# Nanobody substitutions against a Limnohabitans DUF3293 protein

A tryptophan on a loop is the most distinctive residue of this site on the DUF3293 domain-containing protein from Limnohabitans. The site also includes strands bearing leucine, alanine and tyrosine, a helix with positively charged side chains, and a loop with histidine, glutamate and two prolines.

Target sequence: MNHPTADLVQAFSETHYTVHREPPFTLRIGQPCTELMPLMAQHGSACAAFITAWNPWSQTLSAAENQARQHTLKTQLRQRGLPFVYGLGQHPSNGWPGEASVLVLGLDRQAAMALAKAHEQHAFVWAGGDGVAELVWPEWAKLLRPDGGRFVRQF

Starting nanobody (VHH): EVQLVESGGGVVQPGGSLRLSCAASGFTFSLSFMYWYRQAAGIERELIASISRKGYAKYVDSVKGRFTISRDNSENTMYLQMNSLRAEDTGLYYCAAVRLDESDDDSAWYWGQGTLVTVSS

This is the structural model for those sequences.
Amino acid sequence: MNHPTADLVQAFSETHYTVHREPPFTLRIGQPCTELMPLMAQHGSACAAFITAWNPWSQTLSAAENQARQHTLKTQLRQRGLPFVYGLGQHPSNGWPGEASVLVLGLDRQAAMALAKAHEQHAFVWAGGDGVAELVWPEWAKLLRPDGGRFVRQF
Amino acid sequence: EVQLVESGGGVVQPGGSLRLSCAASGFTFSLSFMYWYRQAAGIERELIASISRKGYAKYVDSVKGRFTISRDNSENTMYLQMNSLRAEDTGLYYCAAVRLDESDDDSAWYWGQGTLVTVSS
């Protein structure tokens, strides 16, 4: 697996990861999210992951296939006893419709990487105790970290 | 059958106003997030505004302060009030919805046919 291209990293970083609470709130990569930490605390969780099963490897699938993939993801989360809130990942200007997603409370980083990899996703969004959303690339996680990997390019 | 039908488009001079409507049927409108997209000639469709089930609105910077999204759940209708229109607002305006509930139906987008807005002198 090659490292992610700059264009792919830029597209994922520009995406708005909206959590469908009332009021709704949006995760932005590299920014703290003031609404996220109270939600995690409400569920006794120290982390959250924003994940979809739609469109593996960013290849558009039919509505029926994406629905089935998302159903499988949600079933796996329920079996783990992990609460989740519906969301939508939307790029503001590239013309793609948004992807139905879930914000999963209490899914630690390693478990989230395994789940995103199993669902053939390039990346997912993760936040720990500081509430700052980061992109995680399951096939490249150790290559993207500054302490032993490669730096994520800025856009 | 889910249907979204836009209306209210037309020709208007710069600085003018239009009010778009999106009539919805075939789903539980009050439980859906609703969206306005627009598409100018030769450009990909862009999200311009969204509104939550309870009326919390969000806008892209280019329309903030000029456009107002609203909804009337008793009429199953979403609106876009467009003021201070500019030439760059010209385009085809679509309403859209994603059905979100605890079932597996949240994987489907529904789109209207679009209504044309032309801003010219």

All structures and binding changes here are computed predictions, not experimental observations. Residues are numbered sequentially along each chain, not by an antibody scheme.

In the starting design, the binder's CDR1 lies against target H20, P24 and L88, while CDR2 meets the target loop around E22. CDR3 places W109 against target W54, L88 and G98, and framework Y37 hydrogen-bonds to target Q90. Each candidate is built on the current lead, the best design so far, and compared with it.

## V98M

With V98M in CDR3, predicted binding is much stronger. The binder's valine has no lasting contact with the target, whereas methionine reaches target W54, L88 and A100. Binder Y37 also gains packing against target Q90. The longer, flexible nonpolar side chain probably fills a hydrophobic space that valine is too short to occupy. This candidate becomes the current lead.

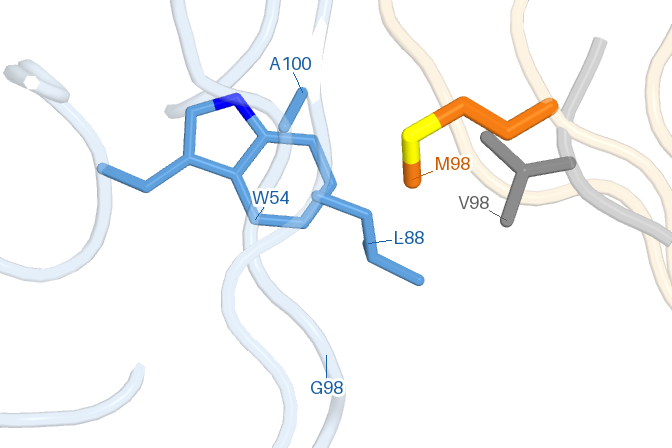
V98M with target W54, L88, G98 and A100, showing the old side chain in gray, the new one in orange and target residues in blue. Each close-up shows one of several predicted models, with close polar atoms joined by dashes; the description keeps to bonds found in a majority of the models.

## R99M

R99M, at the next CDR3 position, is predicted to weaken binding. The arginine only grazes target Y86, and methionine finds no stable partner. Elsewhere, hydrogen bonds from binder R53 to the target H20 backbone and from binder K58 to target H16 disappear, as does the packing of binder W109 against target G98. Arginine may support the loop's shape indirectly, since its own contact explains little. R99 stays.

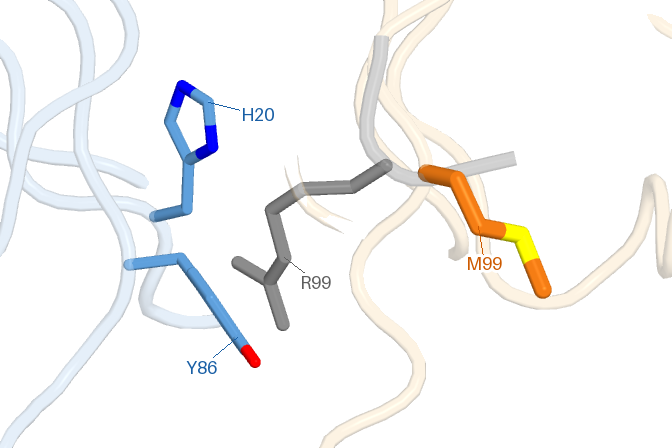
R99M with target H20 and Y86.

## R53T and Y56W

Together, the CDR2 substitutions R53T and Y56W leave predicted affinity about the same. Threonine gives up arginine's salt bridge and packing with target E22 and its hydrogen bond to the target H20 backbone. It keeps the backbone hydrogen bond to E22 and adds one from its hydroxyl. Tryptophan covers target P23 and P24 as tyrosine does, and binder D105 gains contact with target H71. Gains and losses may cancel, and neither substitution is carried forward.

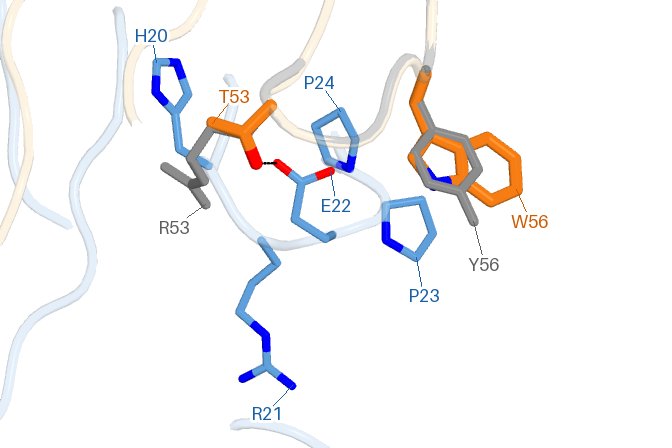
R53T and Y56W with target H20, R21, E22, P23 and P24.

## S52Q

The candidate with S52Q in CDR2 ranks far lower. In the current lead, this serine hydrogen-bonds to target E22 and sits against target P24. The glutamine variant has no reliably modelled pose, so its contacts are unknown. Glutamine can also form hydrogen bonds, which suggests that its extra length is the difficulty so close to the target loop. Serine is retained.

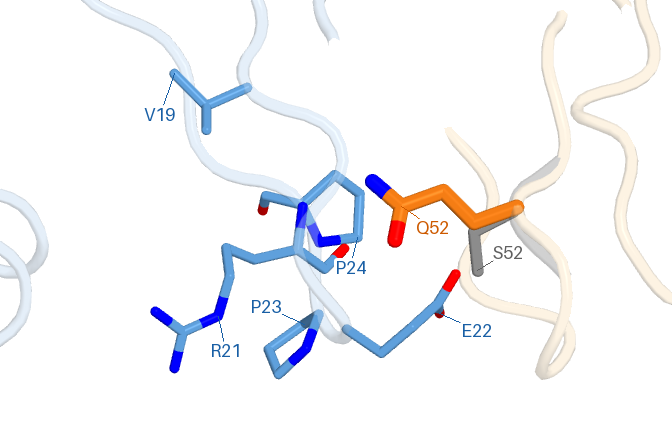
S52Q laid onto the earlier design's pose, with target V19, R21, E22, P23 and P24.

## M98T

Predicted affinity decreases sharply with M98T in CDR3. Methionine nestles against target W54, L88 and A100, but the threonine variant cannot be placed on the target with confidence. Threonine is short and branched like the original valine, and more polar, so it probably cannot reach or suit this hydrophobic patch. The current lead keeps M98.

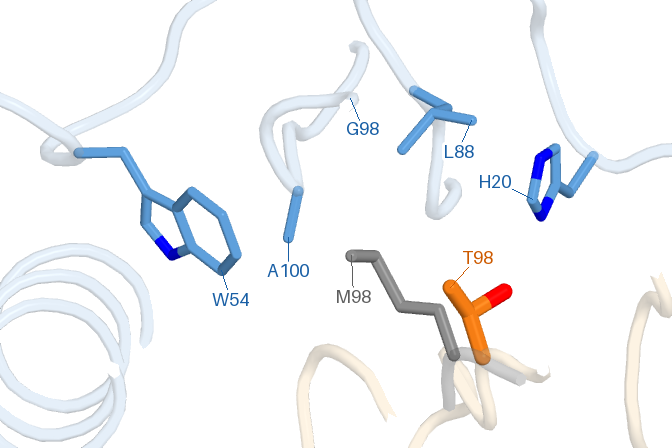
M98T with target H20, W54, L88, G98 and A100.

## S52Y and Y56W

Combining S52Y and Y56W in CDR2 is predicted to be very harmful. The original residues together engage target E22, P23 and P24, and no trustworthy complex emerges for their replacements. The bulky tyrosine at binder position 52 is the likelier cause, given the glutamine result and the tolerance of Y56W alongside R53T. This candidate does not separate the two substitutions, however, and both are dropped.

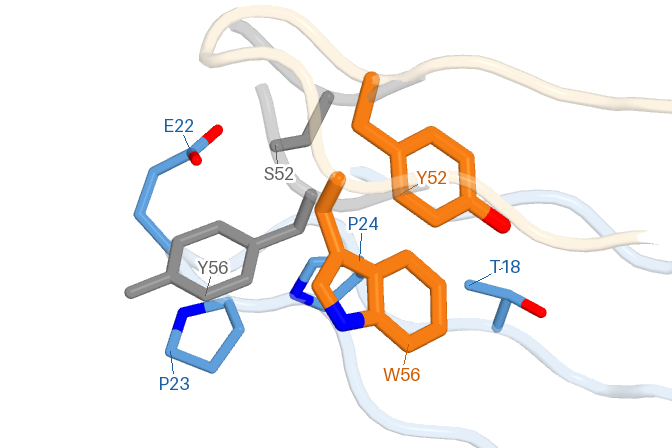
S52Y and Y56W with target T18, E22, P23 and P24.

## S107G and W109L

The CDR3 pair S107G and W109L is predicted to strengthen binding. In the current lead, the serine touches target Q70 and hydrogen-bonds to target K74, whereas glycine only brushes target Y86 and A100. Leucine preserves tryptophan's contacts with target W54 and L88, and exchanges the packing and hydrogen bond at target G98 for contact with A100.

Nearby, binder M98 gains contact with target H20, and binder D106 rests against target Y86 while its backbone hydrogen-bonds to target K74. The hydrogen bonds from binder R53 to target H20 and binder K58 to target H16 are lost. Smaller residues may let CDR3 settle more closely, although neither can be credited alone. Both enter the current lead, joining V98M.

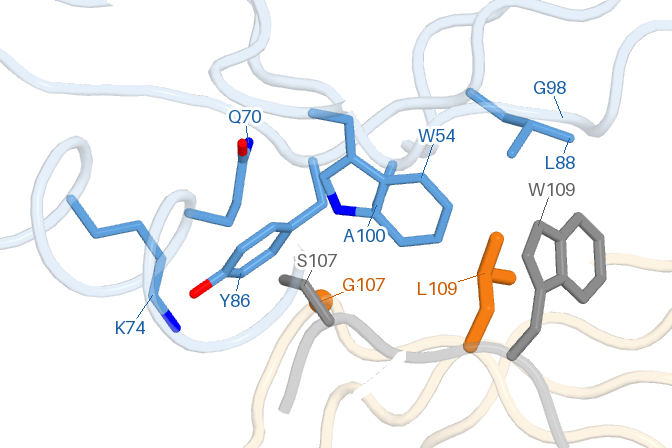
S107G and W109L with target W54, Q70, K74, Y86, L88, G98 and A100.

## F33W

Predicted binding is weaker with F33W in CDR1. Either aromatic side chain lies against target H20 and P24. With tryptophan, however, binder S52 loses contact with target P24, and binder L109 with target L88 and A100. New salt bridges from binder D106 to target K74 and R78 appear not to compensate. The larger ring may shift the binder enough to loosen packing elsewhere, and F33 is kept.

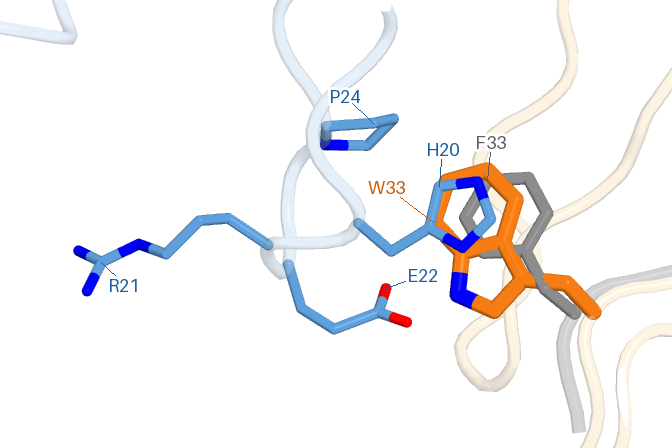
F33W with target H20, R21, E22 and P24.

## G107L

G107L in CDR3 ranks far below the current lead. Leucine makes fuller contact with target Y86 than glycine does, and binder L100 gains contact with target H20. However, the binder D106 backbone loses its hydrogen bond to target K74, and binder L109 leaves target W54 and L88. A bulky side chain here seems to gain a local contact by displacing its neighbours. Glycine remains.

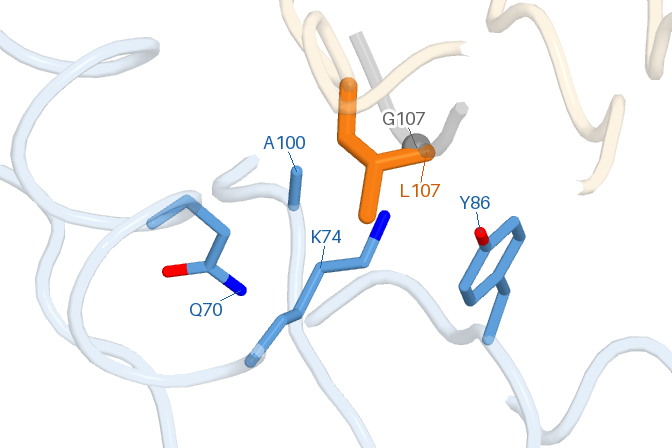
G107L with target Q70, K74, Y86 and A100.

## S52H

S52H in CDR2 greatly decreases predicted affinity. The histidine variant's placement is too uncertain to show what becomes of serine's hydrogen bond to target E22 and its contact with P24. Glutamine, tyrosine and histidine differ chemically but are all larger than serine, so limited room is a plausible common explanation. The substitution is not kept.

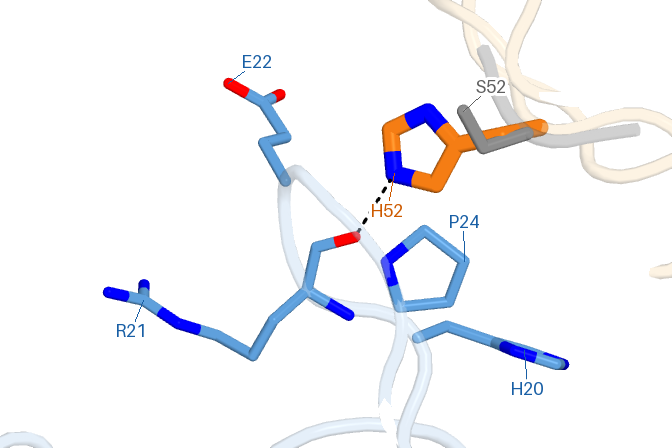
S52H with target H20, R21, E22 and P24.

## S52R and G107W

With S52R in CDR2 and G107W in CDR3, predicted binding is far weaker. Large side chains replace the serine beside target E22 and P24 and the glycine beside target Y86 and A100, and no dependable pose results. Arginine could in principle pair with the target's glutamate, but both positions already appear sensitive to bulk. Either substitution or both could be responsible, and the current lead is unchanged.

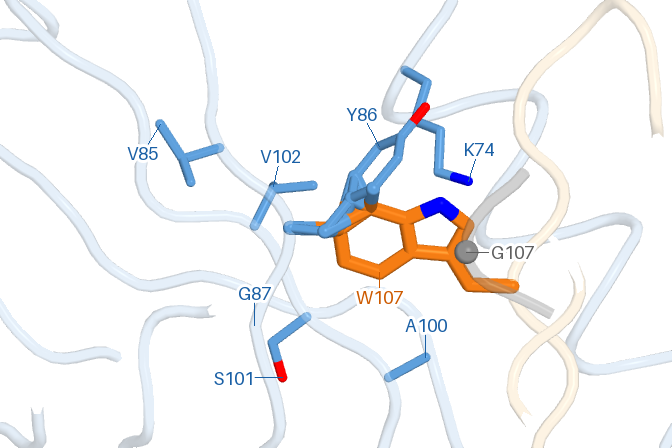
G107W with target K74, V85, Y86, G87 and A100.

## Y35R and D106N

Y35R in CDR1 together with D106N in CDR3 is predicted to weaken binding severely. In the current lead, the tyrosine lies against target H20 and L88, while the aspartate touches target Y86 and bonds to target K74 through its backbone. The new contacts cannot be modelled with confidence. Putting a charge beside the target's leucine looks more disruptive than exchanging aspartate for its amide, but the pair leaves that unresolved. Neither is adopted.

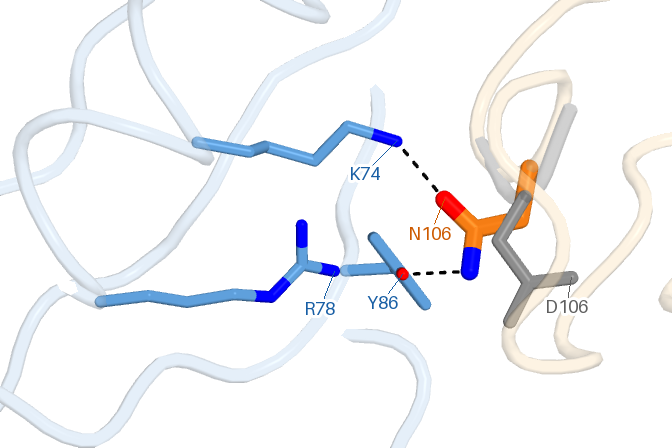
D106N with target K74, R78 and Y86.

## Y35N

The single CDR1 substitution Y35N ranks much lower. Tyrosine spans target H20 and L88, whereas asparagine holds no consistent contact. Binder L109 also loses target L88 and A100, although binder M98 picks up target G87. A short polar amide probably cannot replace the broad packing surface of the aromatic ring, so Y35 stays.

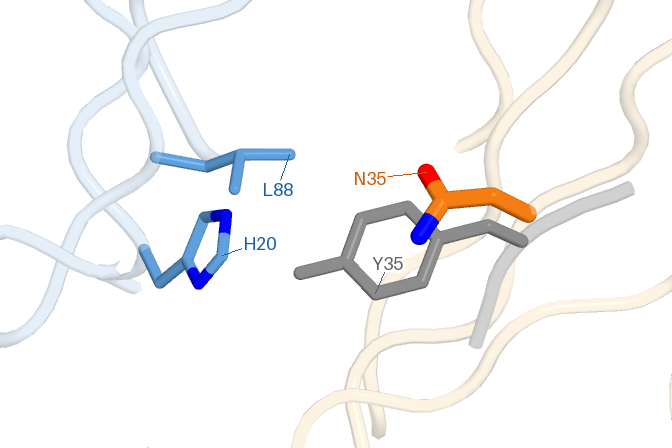
Y35N with target H20 and L88.

## D106G

Predicted affinity increases with D106G in CDR3. Glycine gives up aspartate's contact with target Y86 but keeps the backbone hydrogen bond to target K74, which needs no side chain. The binder D101 backbone now hydrogen-bonds to target Y86, and binder M98 and L100 gain contacts with target G87 and H20, respectively. Binder L109 loses target L88 and A100. Glycine's conformational freedom may let the loop follow the target's strand more closely. This candidate becomes the current lead.

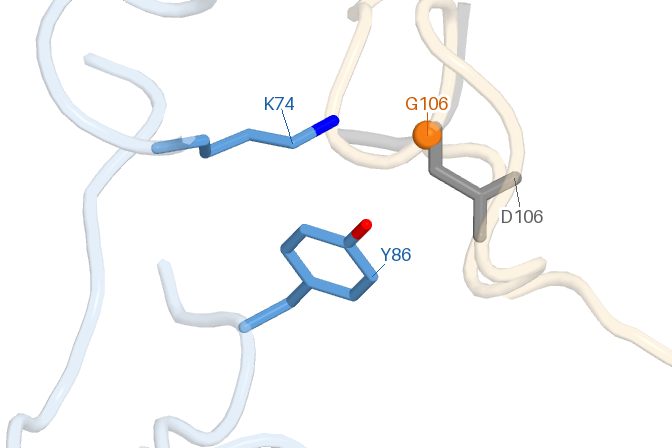
D106G with target K74 and Y86.

## D104I

D104I in CDR3 is predicted to be harmless, with no clear benefit. Both side chains lean on target H71, though the backbone hydrogen bond to target K74 is absent with isoleucine. The similar ranking of an acidic and a hydrophobic residue suggests that charge matters little here. The current lead keeps D104.

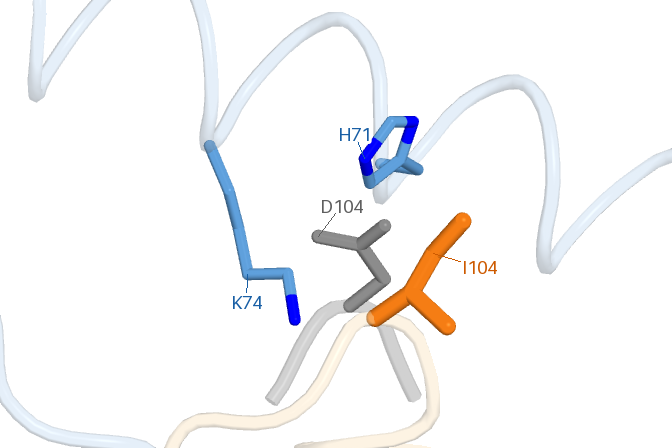
D104I with target H71 and K74.

## V98M, D106G, S107G and W109L together

The best design overall carries these four CDR3 substitutions. It ranks far higher than the start, and its interface is predicted with confidence.

Final sequence: EVQLVESGGGVVQPGGSLRLSCAASGFTFSLSFMYWYRQAAGIERELIASISRKGYAKYVDSVKGRFTISRDNSENTMYLQMNSLRAEDTGLYYCAAMRLDESDDGGALYWGQGTLVTVSS

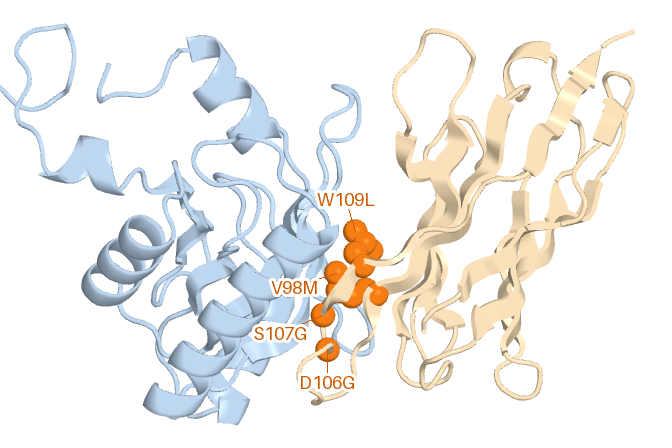
The whole final complex, with the target in pale blue, the binder in pale orange and side chains that differ from the start as orange spheres.

## What this target wants from a binder

The predictions favor a long, flexible hydrophobic side chain at binder position 98. In the final design, methionine there meets target H20, G87, L88 and A100, while binder L109 covers target W54. Aromatic binder residues supply further packing: F33 against target H20 and P24, Y35 against target L88, and Y56 against the target's paired prolines. Beside target E22, a small hydrogen-bonding serine is favored at binder position 52.

In CDR3, the predictions favor keeping R99 and placing glycine at 106 and 107, with G107 introduced only alongside L109. This loop engages target K74, R78 and Y86 largely through backbone hydrogen bonds, so its shape appears to matter more than its negative charge.

The predictions argue against bulk at binder positions 52 and 107, tryptophan at 33, short branched residues at 98, and loss of the aromatic ring at 35. An added contact or salt bridge is best judged together with whatever packing is lost elsewhere.